The target is a translational machinery protein from Noviherbaspirillum.

Target sequence: MPSNQVVVWIDYDQACVSRFDSARVKTETIKTYAPAAGASKTVRSIIAPDTARYFDDIARSISDADGILIVGPGFERLELLVHLRKGYPDVADRILALETVDDPSEEAMVPWAKKHFSDSPLPA

Starting minibinder sequence: SEIKKLLKLLRRFIDKIDDLSKKEFKSLIKRLRKFAATYPFSDDFEKVVDKLSDKVKNMDSDDYTEDDLKEILILFEIFAVFLEMLIKKQQ

Folding the sequences together gives this model.
């Protein structure tokens, strides 16, 4: 049944979105934006506008995932979680866990995917 | 439940954040740390409490900036989302 499981590795500069679909893994990279001057507050955002655009791009990339794991070395994992809860609650409901992972490599994601996506076959 | 009561308290502090004193921030943070100590949690709970504690400790008594409040607000929101996730897992 689960066929589209995603691990998002995120830091301040980029996000590596790895899709585990049966025996396949496909990874794409989403880059952050340059800071925008003079940004105003909105009801939806307590985060700088360029960071919000970056998080919105990530949210759209993972919008069709059945299960989501957010990993990374820093606080951006937690800020992304808050952003998704506020603006994309349906996506946020599919987040299974957050973990601290320093290594962005696909190889580093596999053990965490196995641990949290127990019903998915993973590549050898 | 204790988690729901803490979340409700935290949401009230978020709603009135502009009106809170340093003493009130310290009181809430002490309660958040007590929760984190008595409940098995990930390193993320501790990281959030540590950042909150450091931020409030380094503020002047009642002379804090809007940027100080934004950082505290983000940290409160993170903790609130963690509590929401725990409530969901108890189902």
């Amino acid at each position: 049944m689960p066929s589209n499981q995603v691990v998002v590795w995120i830091d301040y500069d980029q996000a590596c979105v790895s899709r585990f679909d049966s025996a396949r893994v496909k990874t794409e990279t989403i880059k952050t934006y340059a800071p925008a001057a003079g940004a105003s507050k909105t009801v939806r955002s307590i985060i700088a506008p360029d960071t919000a655009r970056y998080f919105d791009d990530i949210a759209r990339s993972i919008s069709d995932a059945d299960g989501i794991l957010i990993v990374g070395p820093g606080f951006e994992r937690l800020e992304l979680l808050v952003h998704l809860r506020k603006g994309y609650p349906d996506v946020a409901d599919r987040i299974l866990a957050l973990e601290t992972v320093d290594d962005p490599s696909e190889e580093a994601m596999v053990p965490w995917a196995k641990k949290h996506f127990s019903d998915s076959p993973l590549p050898a | 439940s204790e988690i729901k009561k803490l979340l409700k308290l935290l949401r009230r502090f978020i709603d009135k954040i502009d009106d809170l004193s340093k003493k009130e921030f310290k009181s809430l943070i002490k309660r958040l740390r007590k929760f984190a100590a008595t409940y098995p949690f990930s390193d993320d709970f501790e990281k959030v409490v540590d950042k909150l504690s450091d931020k409030v400790k380094n503020m002047d008594s009642d002379d804090y900036t809007e940027d100080d409040l934004k950082e505290i607000l983000i940290l409160f929101e993170i903790f609130a989302v963690f509590l929401e996730m725990l409530i969901k897992k108890q189902q």

All structures and binding effects described here were computed rather than measured.

The first trial, Val81Gln/Lys89Ile, made the predicted interaction much weaker than the starting design's. Binder Val81, on helix 4, had nestled against target Leu81, Val82 and Arg85, while Lys89 had no lasting contact. No reliable pose emerged, so a poor fit of glutamine to this largely nonpolar patch was only a conjecture.

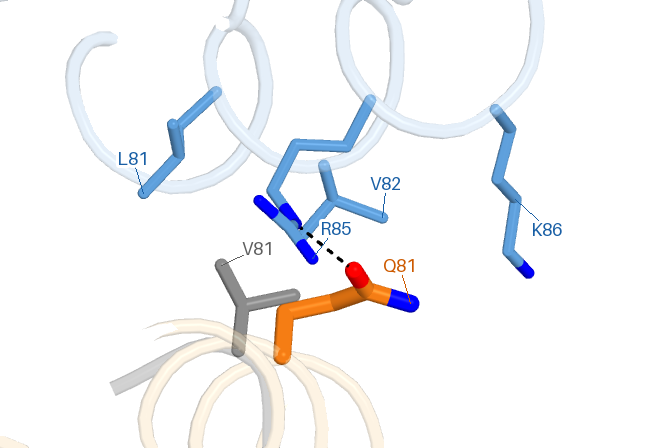
Val81Gln beside target Leu81, Val82 and Arg85, with the old side chain gray, the new one orange and target residues blue. The close-ups each come from a single predicted structure, whose polar contacts are dashed; the text counts only contacts that most of the models share.

The binder bearing Asp44Gln/Ile78Trp fell far short of the incumbent, still the starting design, in predicted binding. On helix 3, Gln44 traded a salt bridge with target Arg77 and packing on Leu78 for a hydrogen bond to the Leu98 backbone. Binder Ile78 had spanned target Phe75, Leu78 and Val82, but tryptophan kept only Leu78. The pose shifted, perhaps to accommodate the indole.

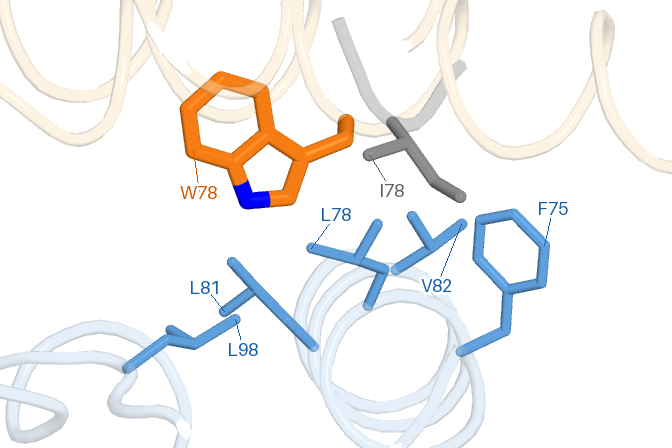
Ile78Trp among target Phe75, Leu78 and Val82.

Once Val81Tyr/Glu84Tyr was introduced, the design became a much weaker binder in the model. Large rings replaced both the compact valine and the glutamate that had paired with target Arg85. Crowding or the lost charge could have contributed, but no trustworthy pose was available to inspect.

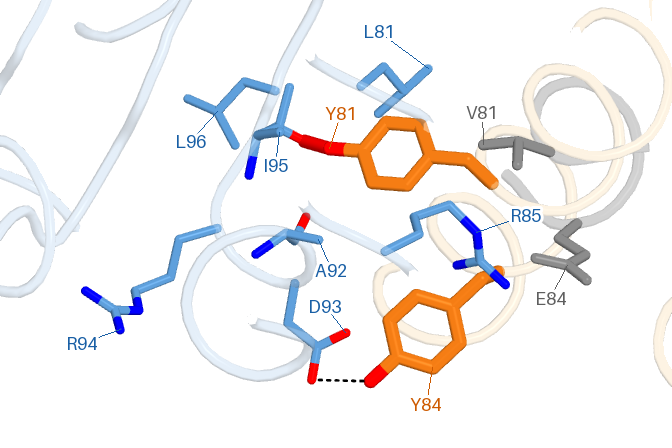
Val81Tyr/Glu84Tyr near target Leu81 and Arg85.

The Val48Ala/Leu73Met binder was expected to stick less well than the incumbent. Binder Ala48 still touched target Phe75, though with less nonpolar surface than valine, and Met73 lost the leucine's contact with target Ile46. Thinner hydrophobic packing was a plausible cause.

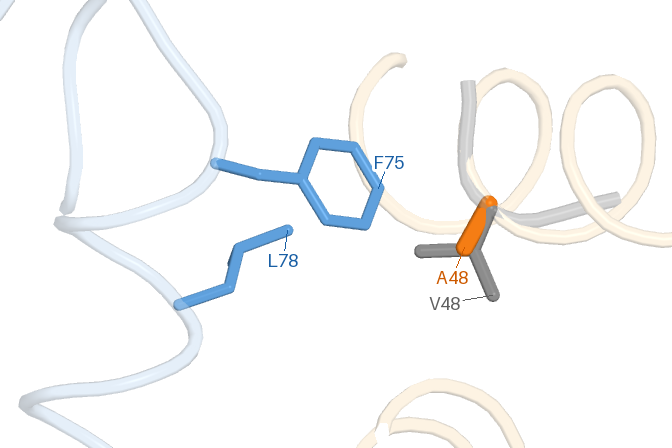
Val48Ala beside target Phe75 and Leu78.

Relative to the incumbent, Lys47Tyr/Lys51Glu weakened the computed interaction. Binder Lys47 had hydrogen-bonded to target Thr100, despite the like charge of Arg77 nearby, and Lys51 had lain against target Phe75. In a shifted pose, Tyr47 settled on Phe75 and Glu51 only grazed target Thr42. The new aromatic contact apparently did not repay the losses.

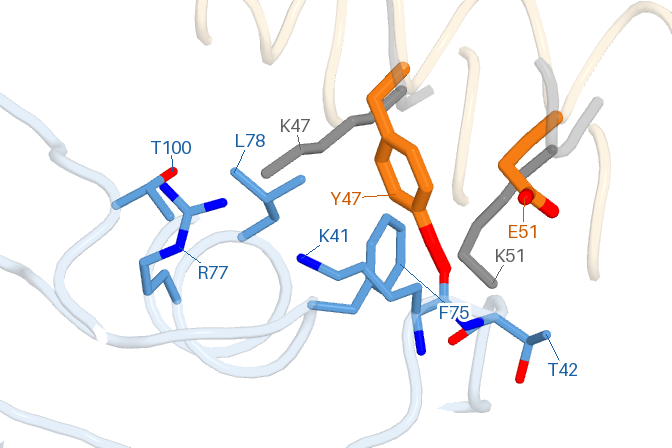
Lys47Tyr/Lys51Glu near target Thr42, Phe75, Arg77 and Thr100.

With Lys47His/Val81Leu, the modelled binder underperformed the incumbent by a wide margin. Binder His47 also left target Thr100 for Phe75. The new leucine kept all of the valine's partners, though binder Glu77 came off target Val82. These modest changes did not readily explain so large a drop.

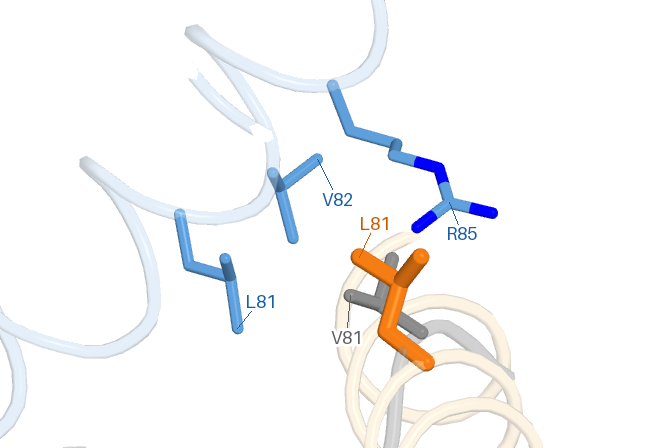
Val81Leu against target Leu81, Val82 and Arg85.

Phe41Val/Lys70Ala gave a tighter predicted binder and became the incumbent. Binder position 41, in a loop, had no lasting target contact with either side chain. Lys70 had none either, and the alanine just brushed target Arg44 and Ser45. Removing a positive charge near that arginine may have helped, but the contacts explained little.

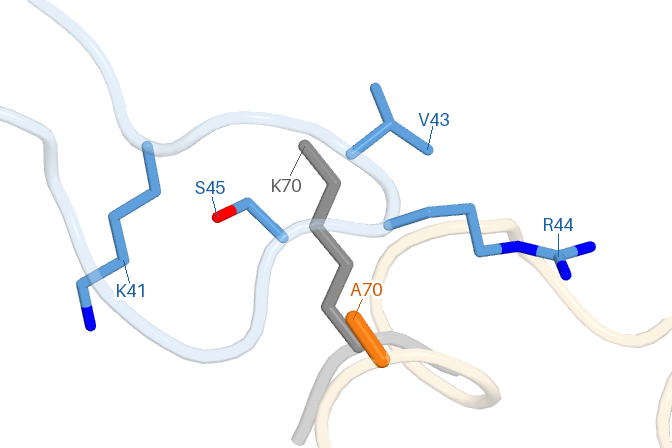
Lys70Ala near target Arg44 and Ser45.

The binder bearing Phe82Leu/Lys88Arg was predicted to stick better than this new incumbent, and both substitutions were kept. Binder Phe82 had rested on target Leu78, which the leucine only skimmed. Near the end of helix 4, Lys88's salt bridge with target Asp93 gave way to hydrogen bonds from Arg88 to the backbone of target Asp93 and Ile95. A guanidinium is well suited to a loop's exposed carbonyls, though the gain belonged to the pair.

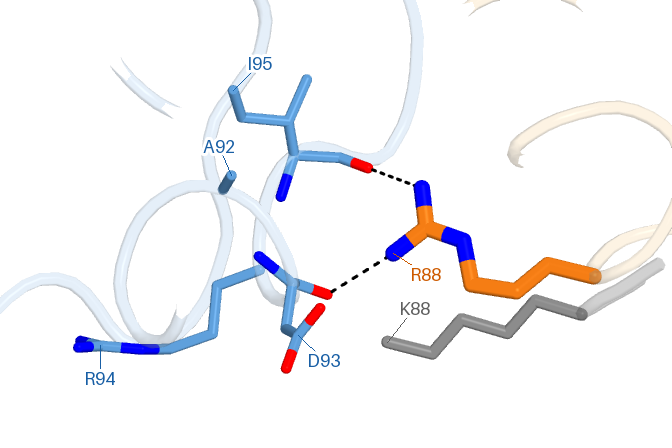
Lys88Arg beside the target loop from Ala92 to Ile95.

Val48Tyr/Arg88Leu left the computed interaction far weaker than the incumbent's, with no dependable pose. Leucine could not donate the hydrogen bonds binder Arg88 had made, and tyrosine may have been too bulky where Val48 had met target Phe75.

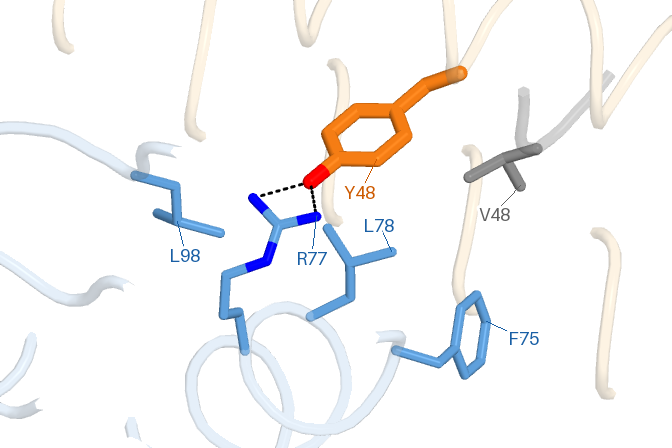
Val48Tyr near target Phe75, Arg77 and Leu78.

The Glu2Ile/Ile74Tyr binder outperformed the incumbent in the prediction and replaced it. Binder position 2, on helix 1, stayed clear of the target. Ile74 had touched target Ile46 and Val82, whereas the tyrosine lay across Ile46, Ile47 and Glu79, its ring probably suiting the paired isoleucines. Binder Leu82 now packed on target Leu78, and Met85 reached target Ile95. Binder Glu77 lost target Val82 and its salt bridge with Lys86, so the better packing seemed to outweigh those losses.

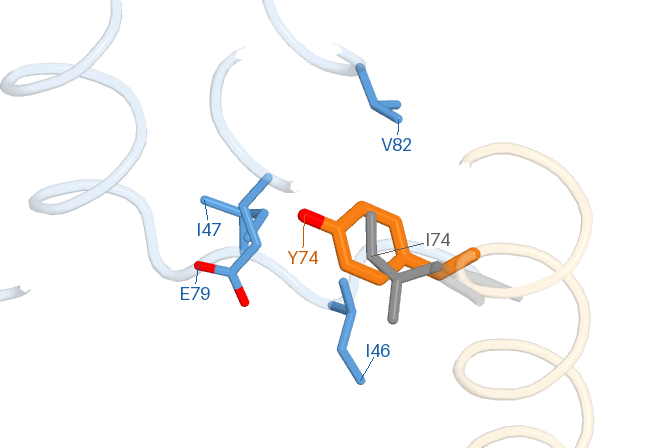
Ile74Tyr among target Ile46, Ile47, Glu79 and Val82.

After Leu75Phe/Met85Ile, the design was expected to bind more weakly than the incumbent. Binder Leu75 had leaned on target Phe75, a contact the new ring failed to hold. Binder Met85 had extended across target Leu81, Ile95, Ala97 and Leu98, but the shorter, branched isoleucine reached only Leu81. Hydrophobicity without the reach was apparently insufficient.

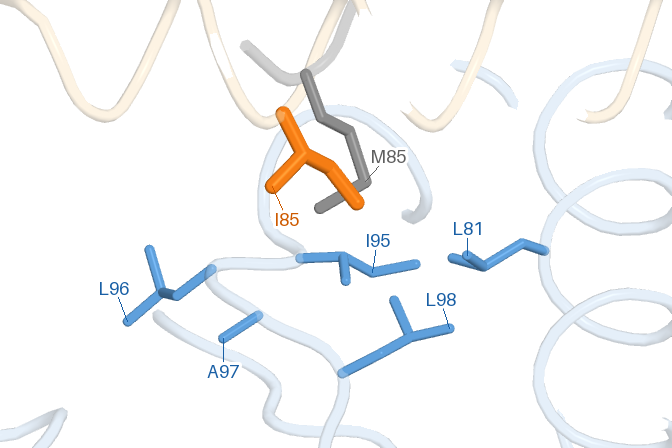
Met85Ile near target Leu81, Ile95, Ala97 and Leu98.

The binder carrying Val48Gln/Glu71Val stuck far less well than the incumbent in the model. Polar Gln48 merely skirted target Phe75 and Leu78, and Val71 gave up the glutamate's faint touch on target Ile46. Binder Leu75 also lost target Phe75, and Met85 lost target Ile95. Alongside the alanine and tyrosine trials, this suggested that position 48 needed a nonpolar side chain of about valine's size.

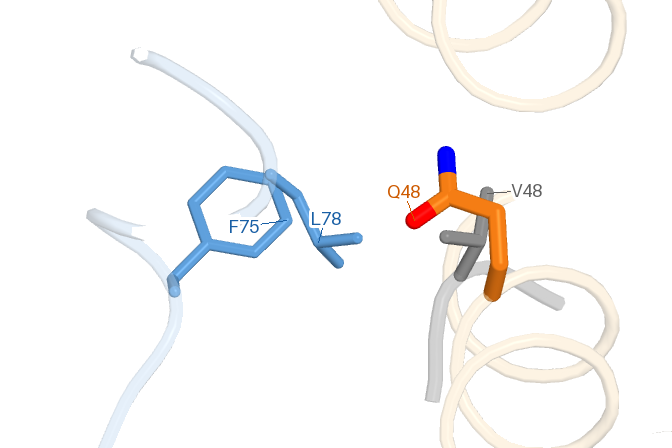
Val48Gln beside target Phe75 and Leu78.

Compared with the incumbent, Lys47Met/Arg88Met reduced predicted binding. Binder Met47, like tyrosine and histidine before it, lay on target Phe75 without the Thr100 hydrogen bond. Met88 abandoned target Asp93 and Ile95 and only glanced off Arg85. Binder Tyr74 gained a hydrogen bond to target Glu79, but Val48, Leu82 and Met85 each lost packing. The two basic residues may have helped keep their helices seated.

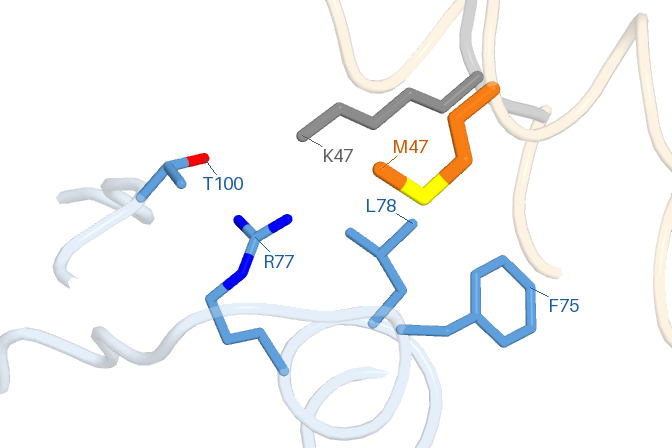
Lys47Met near target Phe75, Arg77 and Thr100.

The Ile78Val/Leu82Phe binder performed far below the incumbent in the calculation. One methyl group shorter, binder Val78 kept target Val82 but lost Phe75 and Leu78, while the restored Phe82 held target Leu78 but not Leu81. Binder Val48 and Leu75 both came away from target Phe75, although Tyr74 now reached it. With the tryptophan trial, this pointed to a close size requirement at position 78.

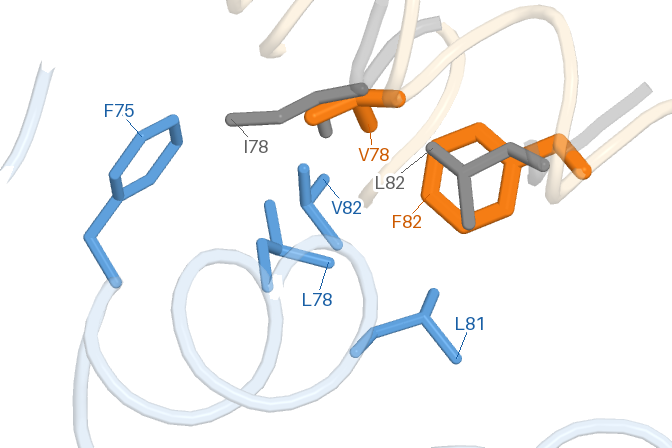
Ile78Val/Leu82Phe against target Phe75, Leu78, Leu81 and Val82.

Once Asp18Glu/Met59Ala was in place, the design was predicted to be a much weaker binder. Binder Asp18, on helix 1, had formed a salt bridge with target Arg44, which the longer glutamate did not keep. Loop residue 59 had no lasting target contact either way. Binder Leu75 and Leu82 also lost packing, so altered salt-bridge geometry or a disturbance within the binder could have been responsible.

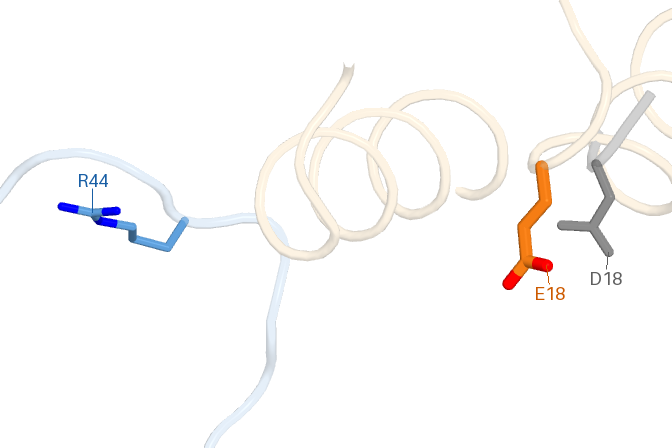
Asp18Glu beside target Arg44.

The binder with Val81Asp/Arg88Val was computed to hold the target less well than the incumbent. Binder Asp81 remained against target Leu81 and Arg85, but neighboring Glu84 lost its salt bridge to that arginine. Val88 lost the target loop altogether, and binder Met85 slipped off target Ile95. The drop was milder than in the other trials at position 81, so shape may have mattered there more than polarity.

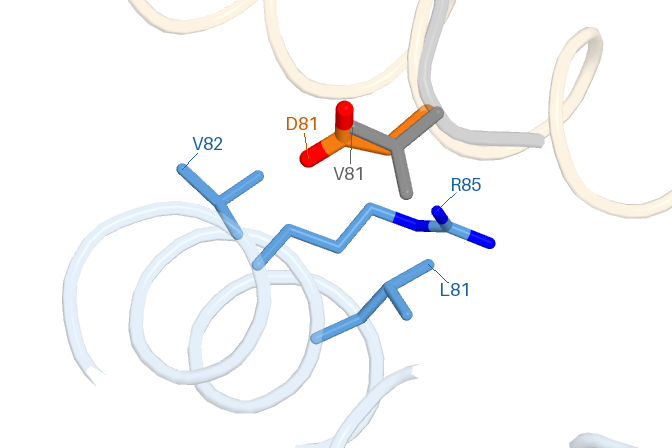
Val81Asp near target Leu81, Val82 and Arg85.

Glu66Arg/Lys89Gln made the predicted interaction neither clearly stronger nor weaker, and the incumbent stayed. Reversing the charge at binder position 66 removed a salt bridge with target Arg44. Binder Lys89 had only grazed target Leu96 and Ala97, whereas the glutamine hydrogen-bonded to the Leu96 backbone. The effects may have cancelled, or both may have been small.

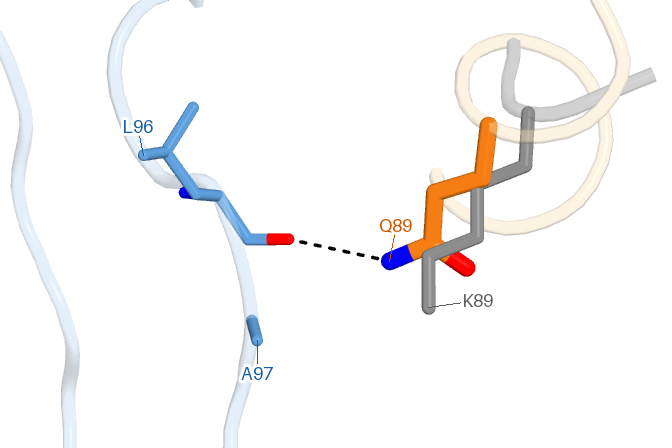
Lys89Gln beside target Leu96 and Ala97.

The best design overall carried Glu2Ile/Phe41Val/Lys70Ala/Ile74Tyr/Phe82Leu/Lys88Arg. Its predicted binding was far better than the starting design's, with a confidently modelled interface.

Final sequence: SIIKKLLKLLRRFIDKIDDLSKKEFKSLIKRLRKFAATYPVSDDFEKVVDKLSDKVKNMDSDDYTEDDLAEILYLFEIFAVLLEMLIRKQQ

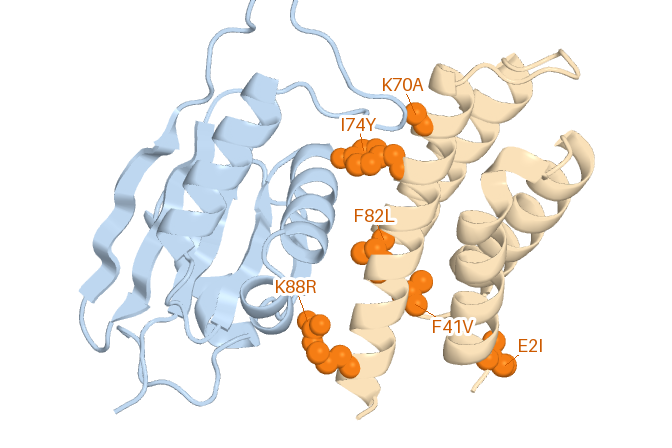
The final complex, with the target pale blue, the binder pale orange and side chains that differ from the start as orange spheres.

Substitutions came in pairs, so preferences at single positions remained inferences. The predictions favored closely fitted nonpolar side chains along the target helix bearing Phe75, Leu78, Leu81 and Val82: on the binder, valine at 48 and 81, isoleucine at 78 and leucine at 75 and 82. On either side, they favored a tyrosine at 74 to cover target Ile46 and Ile47, and a long, flexible methionine at 85 to reach target Ile95, Ala97 and Leu98.

Around that core, the favored binder offered carboxylates to the target's arginines: Asp18 and, less certainly, Glu66 to Arg44, Asp44 to Arg77, and Glu84 to Arg85. It kept a small alanine at 70 beside target Arg44, with Lys47 donating a hydrogen bond to target Thr100 and Arg88 to the target's Ile95 backbone. The predictions argued against larger rings at binder positions 48, 78 and 81, against shortening 48, 78 or 85, and against trading the donors at 47 and 88 for nonpolar side chains.